# Changes to an antibody Fv modelled against a rod shape-determining protein

The target was a rod shape-determining protein, or possibly one domain of it, from an uncultured Oscillibacter species. Its site centred on a helical stretch and the adjoining loop, flanked by strands. All structures and outcomes here were computed, not measured.

Target sequence: MVQRVRPGMRDAFYEGGRPLLEEWSRTFAPAEITVRCLKTGKQVREKSLVAAQIRAEDGMMERCLAAGEAARAYEDVSGAVVFSPLREGQVACYGGARFLFKALLRQMGPLLPKPLVCVRVQDRTTQVEEIAMTDALLQAGARKVLLYRGSLSGALDRVAERKELRNAVVVHIEPGM

Starting Fv: VH: QVQLVQSGAEVKKPGSSVKVSCKASGGSLSSFRLSWVRQAPGQGLEWMGWIRARYGRTNYAQKFQGRVIITADESSNTAYMELNSLKSEDTAVYYCAKQPKGELSDNGKIGGRWLEIWGQGTMVTVSS VL: DIVLTQTPLSLPVSLGDQASISCRSSQSPDSPFVDSYPHWYLQKPGQSPKLLIYKISNRASGVPDRFSGSGSGTDFTLKISRVEAEDLGVYFCSQSDFLSRFTFGAGTKLELK

The predicted pose of the binder on its target:
């Protein structure tokens, strides 16, 4: 695989020798995210993609511009990059993940009061990864986050109050590249 | 500056296929989105699809979905448009055209959605 | 799908006349992601189309200042202040969506009376 160097792109986005190719590769076949409301059965499905504006002087992310398939519109735009904020179902870029989750929750329509958000985690998920996921979802608009293993119904029976189920959503994140 | 040079005119029978080439010079084919546009005699312009070779992606107009295949060979810096199951109404001049890199405006919107550089065109005639 | 309606389809002129070509879009060019404002191409007889005006009013490189574009909403206009022989040909407006899928107007043939 020939590594690609883009003329005019700031190395700061890929500081420390992190290859642009790796980020580029994850946007070809990004994971998918599904959000489903337990009460209504309404479902939103989206690509795990974000477009972000990159500050010219240091290559840092200045703001997020678009989430999901719409982010692909920015692939050929100077000053913007497209990337996946999740890696193997976990938060890899906190600001991007928060933006993506917020966009998904908004697509579900009015979620008032703020929802209980349920996310299945893998047995190998670390405590640091759980904290990052929980905080990204809380900042994206969740009232409470339930990380679970095994069946959702079993987890809800143990810990969720009946009133929380009226406005609960389930987020499925496919483990990706 | 990028230049696009296309293959020569072709005469084809109905039911056959044609593959038109578009060679880029003065820049890498991988660095931009390339569209194919056709024009039947006396008619307007009709967008067929694009390829973004670096990302391995194509997008085809609904009318041509299933009949058109757009590819690129990075080693020869050449794109190809193949149109299958040819009919007489496919008689047209076929153009490749380069889209510029987009610009991010202050409000976060994208500019740069035009075709800035065109190949010379390839006449494909479909007749028995 | 975006539909671009050009008027007139044929515009006979004398050299030195002012010419005006209209393009109406079926959808507002404004979107949350893309400024999809129409662009203009000129195709001279026997030649490829060439970019003339981009983003409503910006002249492409080498385009004389007698060409101007304007418009707002769904209505856009290309004007030629003094038609010269080299301006004859077919003018196309074009617009794309946020995925760079292009639509062209039917064309306006600028021709001598």
């Amino acid at each position: 695989m020939v590594q690609r160097v883009r003329p005019g792109m700031r190395d700061a986005f890929y500081e420390g020798g992190r290859p642009l190719l790796e980020e580029w590769s994850r946007t070809f076949a990004p994971a998918e995210i599904t959000v489903r409301c337990l009460k209504t059965g309404k479902q939103v499905r989206e690509k795990s993609l974000v477009a972000a504006q990159i500050r010219a002087e240091d290559g840092m992310m200045e703001r997020c511009l678009a989430a999901g398939e719409a982010a692909r519109a920015y692939e050929d735009v100077s000053g913007a990059v497209v990337f996946s904020p999740l890696r193997e179902g976990q938060v890899a870029c906190y600001g991007g993940a928060r933006f993506l989750f917020k966009a998904l929750l908004r697509q579900m329509g009015p979620l008032l009061p703020k929802p209980l958000v349920c996310v299945r985690v893998q047995d190998r998920t670390t405590q640091v990864e759980e904290i990052a996921m929980t905080d990204a979802l809380l900042q994206a608009g969740a009232r409470k986050v339930l990380l679970y293993r095994g069946s959702l119904s079993g987890a809800l029976d143990r810990v969720a109050e009946r009133k929380e189920l009226r406005n609960a959503v389930v987020v499925h994140i496919e483990p990706g590249m | 500056q990028v230049q696009l040079v296309q293959s020569g005119a072709e005469v084809k029978k109905p039911g056959s296929s044609v593959k038109v080439s578009c060679k880029a010079s003065g820049g890498s084919l991988s660095s931009f989105r390339l569209s194919w546009v056709r024009q039947a005699p006396g008619q307007g312009l009709e967008w067929m699809g694009w390829i973004r070779a670096r990302y391995g992606r194509t997008n085809y107009a609904q009318k041509f979905q299933g009949r058109v295949i757009i590819t690129a060979d990075e080693s020869s810096n050449t794109a190809y448009m193949e149109l299958n199951s040819l009919k007489s109404e496919d008689t047209a001049v076929y153009y490749c055209a380069k889209q510029p890199k987009g610009e991010l405006s202050d409000n976060g919107k994208i500019g740069g959605r035009w075709l800035e550089i065109w190949g010379q065109g390839t006449m494909v005639t479909v007749s028995s | 799908d975006i539909v671009l309606t050009q008027t007139p389809l044929s515009l006979p002129v004398s050299l030195g006349d002012q010419a005006s070509i209209s393009c109406r879009s079926s959808q507002s060019p404004d979107s949350p992601f893309v400024d999809s404002y129409p662009h203009w191409y000129l195709q001279k007889p026997g030649q490829s189309p060439k970019l003339l005006i981009y983003k409503i009013s910006n002249r492409a490189s080498g385009v004389p200042d007698r060409f101007s574009g304007s418009g707002s909403g769904t209505d856009f206009t290309l004007k030629i202040s003094r038609v010269e022989a080299e301006d004859l040909g077919v003018y196309f407006c074009s617009q794309s969506d946020f995925l760079s899928r292009f639509t062209f107007g039917a064309g306006t043939k600028l021709e001598l009376k």

Residues are numbered sequentially along each chain, not by an antibody convention. Binder residues are marked heavy-chain or light-chain, and unmarked residues are the target's. Each design was made from, and compared with, the best so far, called the template.

## 1. Heavy-chain L104->F and I110->P, light-chain F98->W

In CDR-H3, heavy-chain L104 lay against Q53, L65, Y74 and V77, and heavy-chain I110 against A73, Y74 and V77. Light-chain F98 touched A73. The model suggested that these changes severely hindered recognition.

No reliable pose emerged. Larger rings or a backbone-restricting proline may have disrupted the largely nonpolar fit.

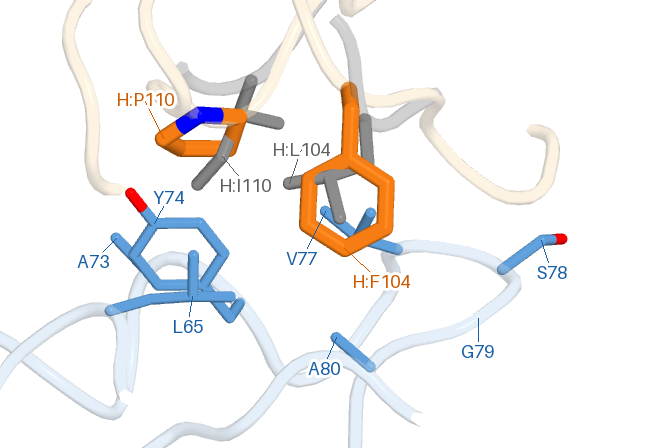
Heavy-chain L104->F and I110->P near L65, A73, Y74 and V77, with old side chains gray, new ones orange and target residues blue. Each close-up shows one of several predicted models, with close polar atoms joined by dashes; the discussion ignores those that don't recur across predictions.

## 2. Heavy-chain G102->K and L104->F

Heavy-chain G102 made backbone-to-backbone hydrogen bonds with D76 and S78, while heavy-chain L104 occupied the patch around L65 and V77. The variant's predicted hold was far looser than the template's.

The binder could not be placed with confidence. Lysine may have crowded the backbone pairing, or phenylalanine may have overfilled the patch; neither was tested alone.

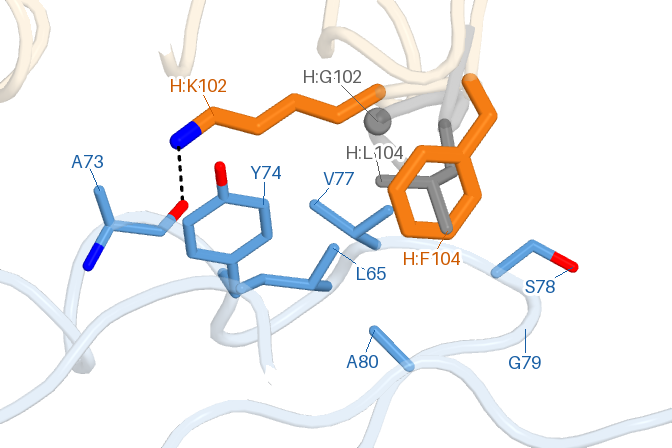
Heavy-chain G102->K and L104->F near L65, Y74, V77 and S78.

## 3. Heavy-chain R52->L

Heavy-chain R52, in CDR-H2, rested on D76 and formed a salt bridge with it. With leucine in place, predicted binding was stronger, and this design became the template.

Leucine packed against E75 and D76, and heavy-chain R113 gained a salt bridge to D76. Light-chain F33 gained contact with Y74, and light-chain L99 with A73. Since heavy-chain R33 already paired with D76, removing a neighbouring arginine may have eased crowding of positive charge.

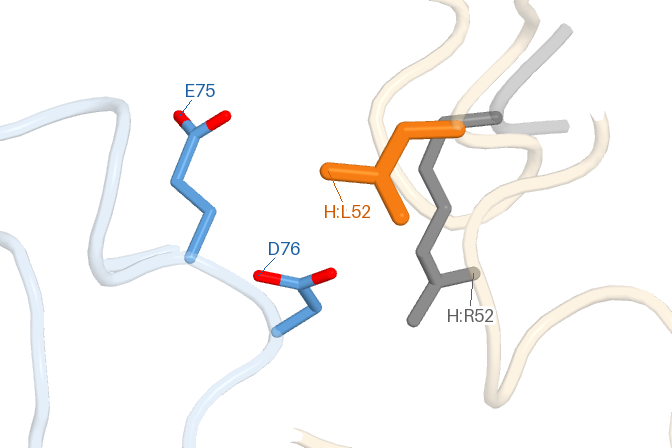
Heavy-chain R52->L beside E75 and D76.

## 4. Heavy-chain I110->L, light-chain L99->Y

Heavy-chain I110 touched A73, Y74 and V77, and light-chain L99 touched R72 and A73. The modelled binder gripped the target better, and both changes were carried forward.

The new leucine rested on Y74 and the tyrosine on A70. Heavy-chain R33 gained packing on D76 and a hydrogen bond to the R72 backbone, although CDR-H3 lost hydrogen bonds to R63, A73 and Y74. The pair may have seated the helix more favorably.

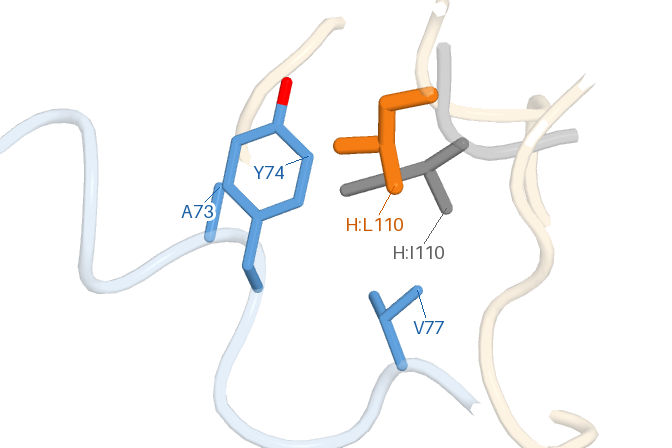
Heavy-chain I110->L beside A73, Y74 and V77.

## 5. Heavy-chain N107->D, light-chain F33->N

The backbone of heavy-chain N107 hydrogen-bonded to R63, and light-chain F33 grazed Y74. Together these changes impaired predicted binding, so the template stood.

Neither new residue kept a steady contact. Heavy-chain R33 lost its bond to R72, and both it and heavy-chain L52 lost packing on D76, suggesting a shift across the interface.

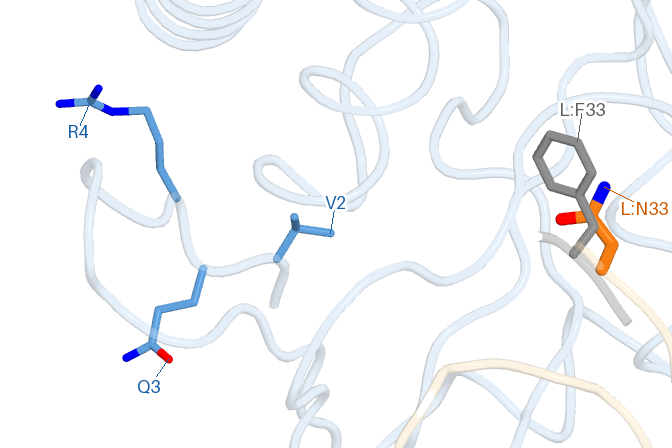
Light-chain F33->N near V2, Q3 and R4.

## 6. Heavy-chain G111->L, light-chain F33->N

Heavy-chain G111 had no stable contact, and light-chain F33 only brushed Y74. The model suggested that replacing them left recognition about the same, and neither change was kept.

Neither replacement engaged the target steadily. The light-chain ring therefore appeared dispensable here.

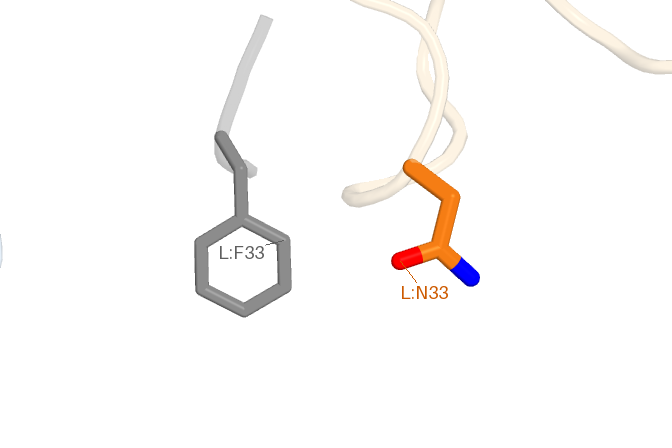
Light-chain F33->N, with the old binder laid onto the new pose and no target residue close enough to draw.

## 7. Heavy-chain N107->D

This change was now made alone, at the residue whose backbone bonded to R63. The variant's predicted hold was neither firmer nor looser, and the template was retained.

Aspartate barely reached R63 and formed no salt bridge. The loss in design 5 may thus have required both of its changes.

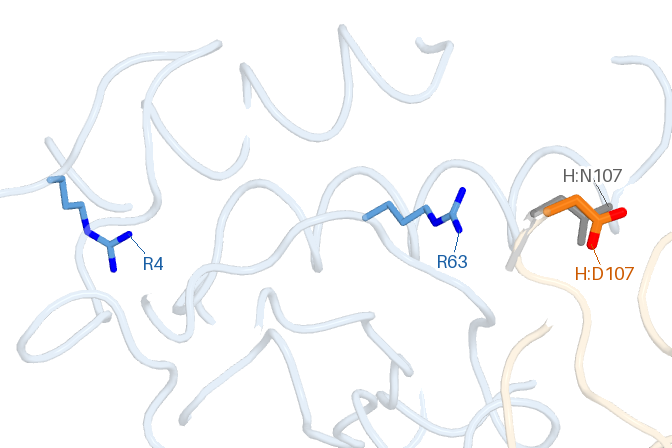
Heavy-chain N107->D near R4 and R63.

## 8. Heavy-chain L52->R, light-chain F33->L and Y99->F

Heavy-chain L52 lay against E75 and D76, light-chain F33 grazed Y74, and light-chain Y99 rested on A70. With these changes, predicted binding was weaker, and they were discarded.

The restored arginine touched D76 without recovering its salt bridge. Light-chain L33 still grazed Y74, and light-chain F99 contacted A70 and A73. Design 3 made the arginine a plausible cause, though it was not isolated here.

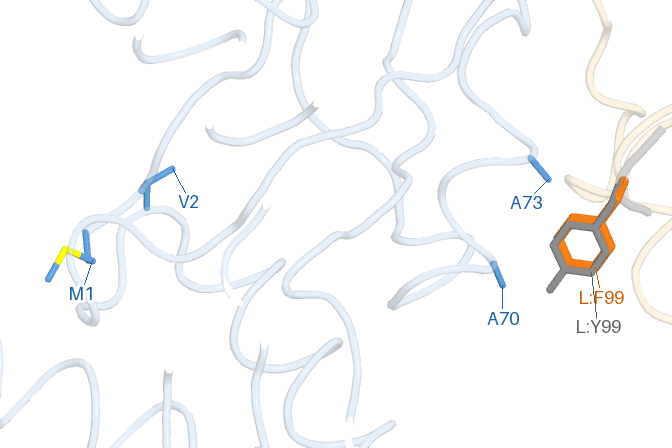
Light-chain Y99->F near M1, V2, A70 and A73.

## 9. Heavy-chain P100->L and L110->F, light-chain P32->E

Heavy-chain P100 brushed D76, heavy-chain L110 rested on Y74, and light-chain P32 had no steady contact. The modelled binder gripped the target worse, leaving the template unchanged.

Phenylalanine spread across A73, Y74 and V77, while the other new residues made no lasting contact. Heavy-chain D106 regained a backbone bond to R63, but heavy-chain K101 lost its packing on S78. Removing the prolines may have loosened the loops enough to outweigh the broader packing.

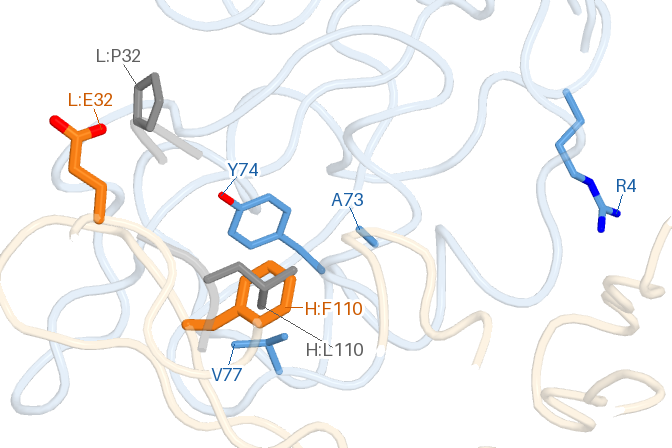
Heavy-chain L110->F and light-chain P32->E, with R4, A73, Y74 and V77.

## 10. Heavy-chain A53->S and W114->Y

Neither original residue touched the target consistently. The changes left predicted binding about level and were not adopted.

Both replacements also lacked steady contacts, which probably explained the tolerance. Heavy-chain R113 regained a hydrogen bond to the A73 backbone without evident benefit.

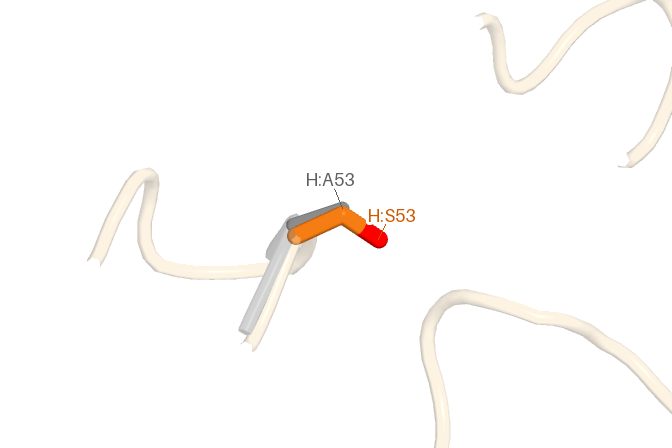
Heavy-chain A53->S, with no target residue close enough to draw.

## 11. Heavy-chain W114->F, light-chain F98->V and Y99->L

Heavy-chain W114 lacked a steady contact, light-chain F98 covered A70, A73 and Y74, and light-chain Y99 touched A70. The model suggested that these changes hindered recognition, and the template stood.

Valine reached only A70, leucine touched E69, R72 and A73, and heavy-chain F114 stayed unengaged. Heavy-chain G102 lost its backbone bond to S78, and packing on D76 and S78 thinned. Shrinking the light-chain aromatics may have altered how the binder sat on the helix.

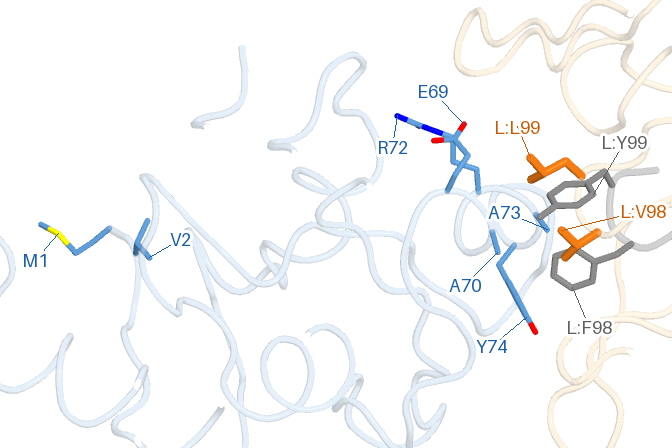
Light-chain F98->V and Y99->L near E69, A70, R72, A73 and Y74.

## 12. Heavy-chain Q99->I, light-chain F33->N and V34->F

Of the original residues, only light-chain F33 met the target, glancing off Y74. The variant's predicted hold was firmer, and it became the template.

Asparagine skimmed L65 and Y74, the other replacements made no steady contact, and heavy-chain K101 lost packing on S78. The contacts did not explain the gain; better internal support of the loops was one possibility.

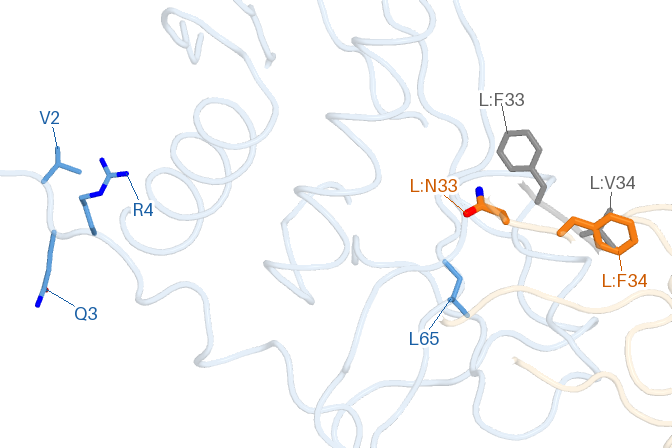
Light-chain F33->N and V34->F near V2, Q3, R4 and L65.

## 13. Heavy-chain G108->Q, light-chain N33->M

Heavy-chain G108 lightly touched Q53, R63 and L65, and light-chain N33 skimmed L65 and Y74. With both replaced, predicted binding was about the same, so neither change was kept.

Glutamine packed against R63 and L65, methionine against A66, and heavy-chain Y55 moved from S25 to R26. Added contact at this edge apparently contributed little.

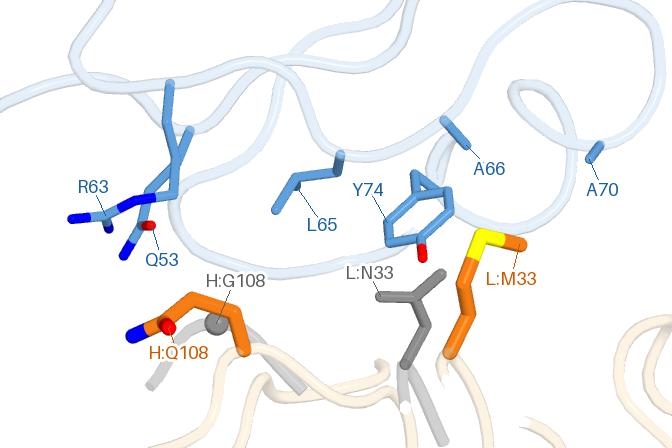
Heavy-chain G108->Q and light-chain N33->M near Q53, R63, L65, A66 and Y74.

## 14. Heavy-chain K101->R, light-chain Y37->H

Heavy-chain K101 brushed D76 and S78, while light-chain Y37 had no stable contact. The modelled binder gripped about as well as the template, which was retained.

Arginine rested on D76 without a salt bridge, histidine stayed unengaged, and heavy-chain Y55 lost S25. D76 may already have had enough positive partners.

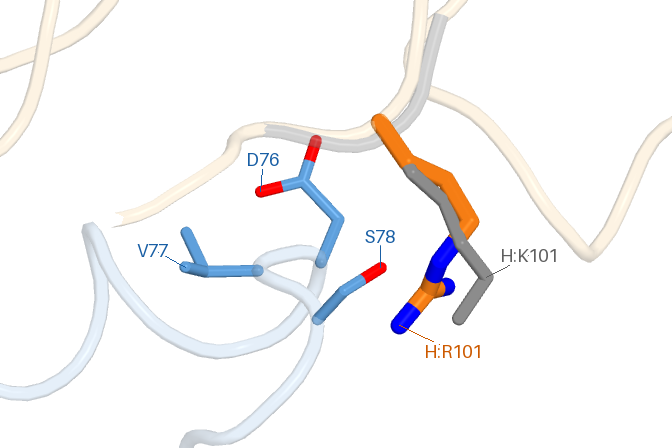
Heavy-chain K101->R beside D76, V77 and S78.

## The final design and the target's preferences

Design 12 was the best overall, with a confidently modelled interface and far better predicted binding than the start. It carried heavy-chain R52->L, Q99->I and I110->L, and light-chain F33->N, V34->F and L99->Y.

Final Fv: VH: QVQLVQSGAEVKKPGSSVKVSCKASGGSLSSFRLSWVRQAPGQGLEWMGWILARYGRTNYAQKFQGRVIITADESSNTAYMELNSLKSEDTAVYYCAKIPKGELSDNGKLGGRWLEIWGQGTMVTVSS VL: DIVLTQTPLSLPVSLGDQASISCRSSQSPDSPNFDSYPHWYLQKPGQSPKLLIYKISNRASGVPDRFSGSGSGTDFTLKISRVEAEDLGVYFCSQSDFYSRFTFGAGTKLELK

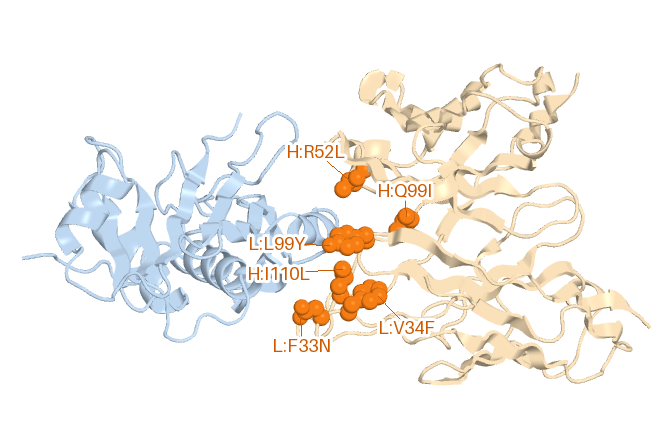
The final complex, with the target pale blue, the binder pale orange and side chains that differ from the start as orange spheres.

The predictions favored a mix of nonpolar packing and well-placed charge. Heavy-chain L104 and L110 covered Y74 and V77, aromatic light-chain F98 and Y99 lay on the helix around A70, and heavy-chain G102 paired with the backbone of D76 and S78. Heavy-chain R33 and R113 formed salt bridges with D76, heavy-chain R57 with E75, and heavy-chain E74 with R26, although changes at these positions went untested. Heavy-chain position 52 was better served by leucine than by another arginine.

The predictions disfavored designs with phenylalanine at heavy-chain 104 or 110, proline at heavy-chain 110, lysine at heavy-chain 102, or smaller aliphatic residues at light-chain 98 and 99, though each was tested only in combination. Extra contact near R63 and A66 brought no predicted gain.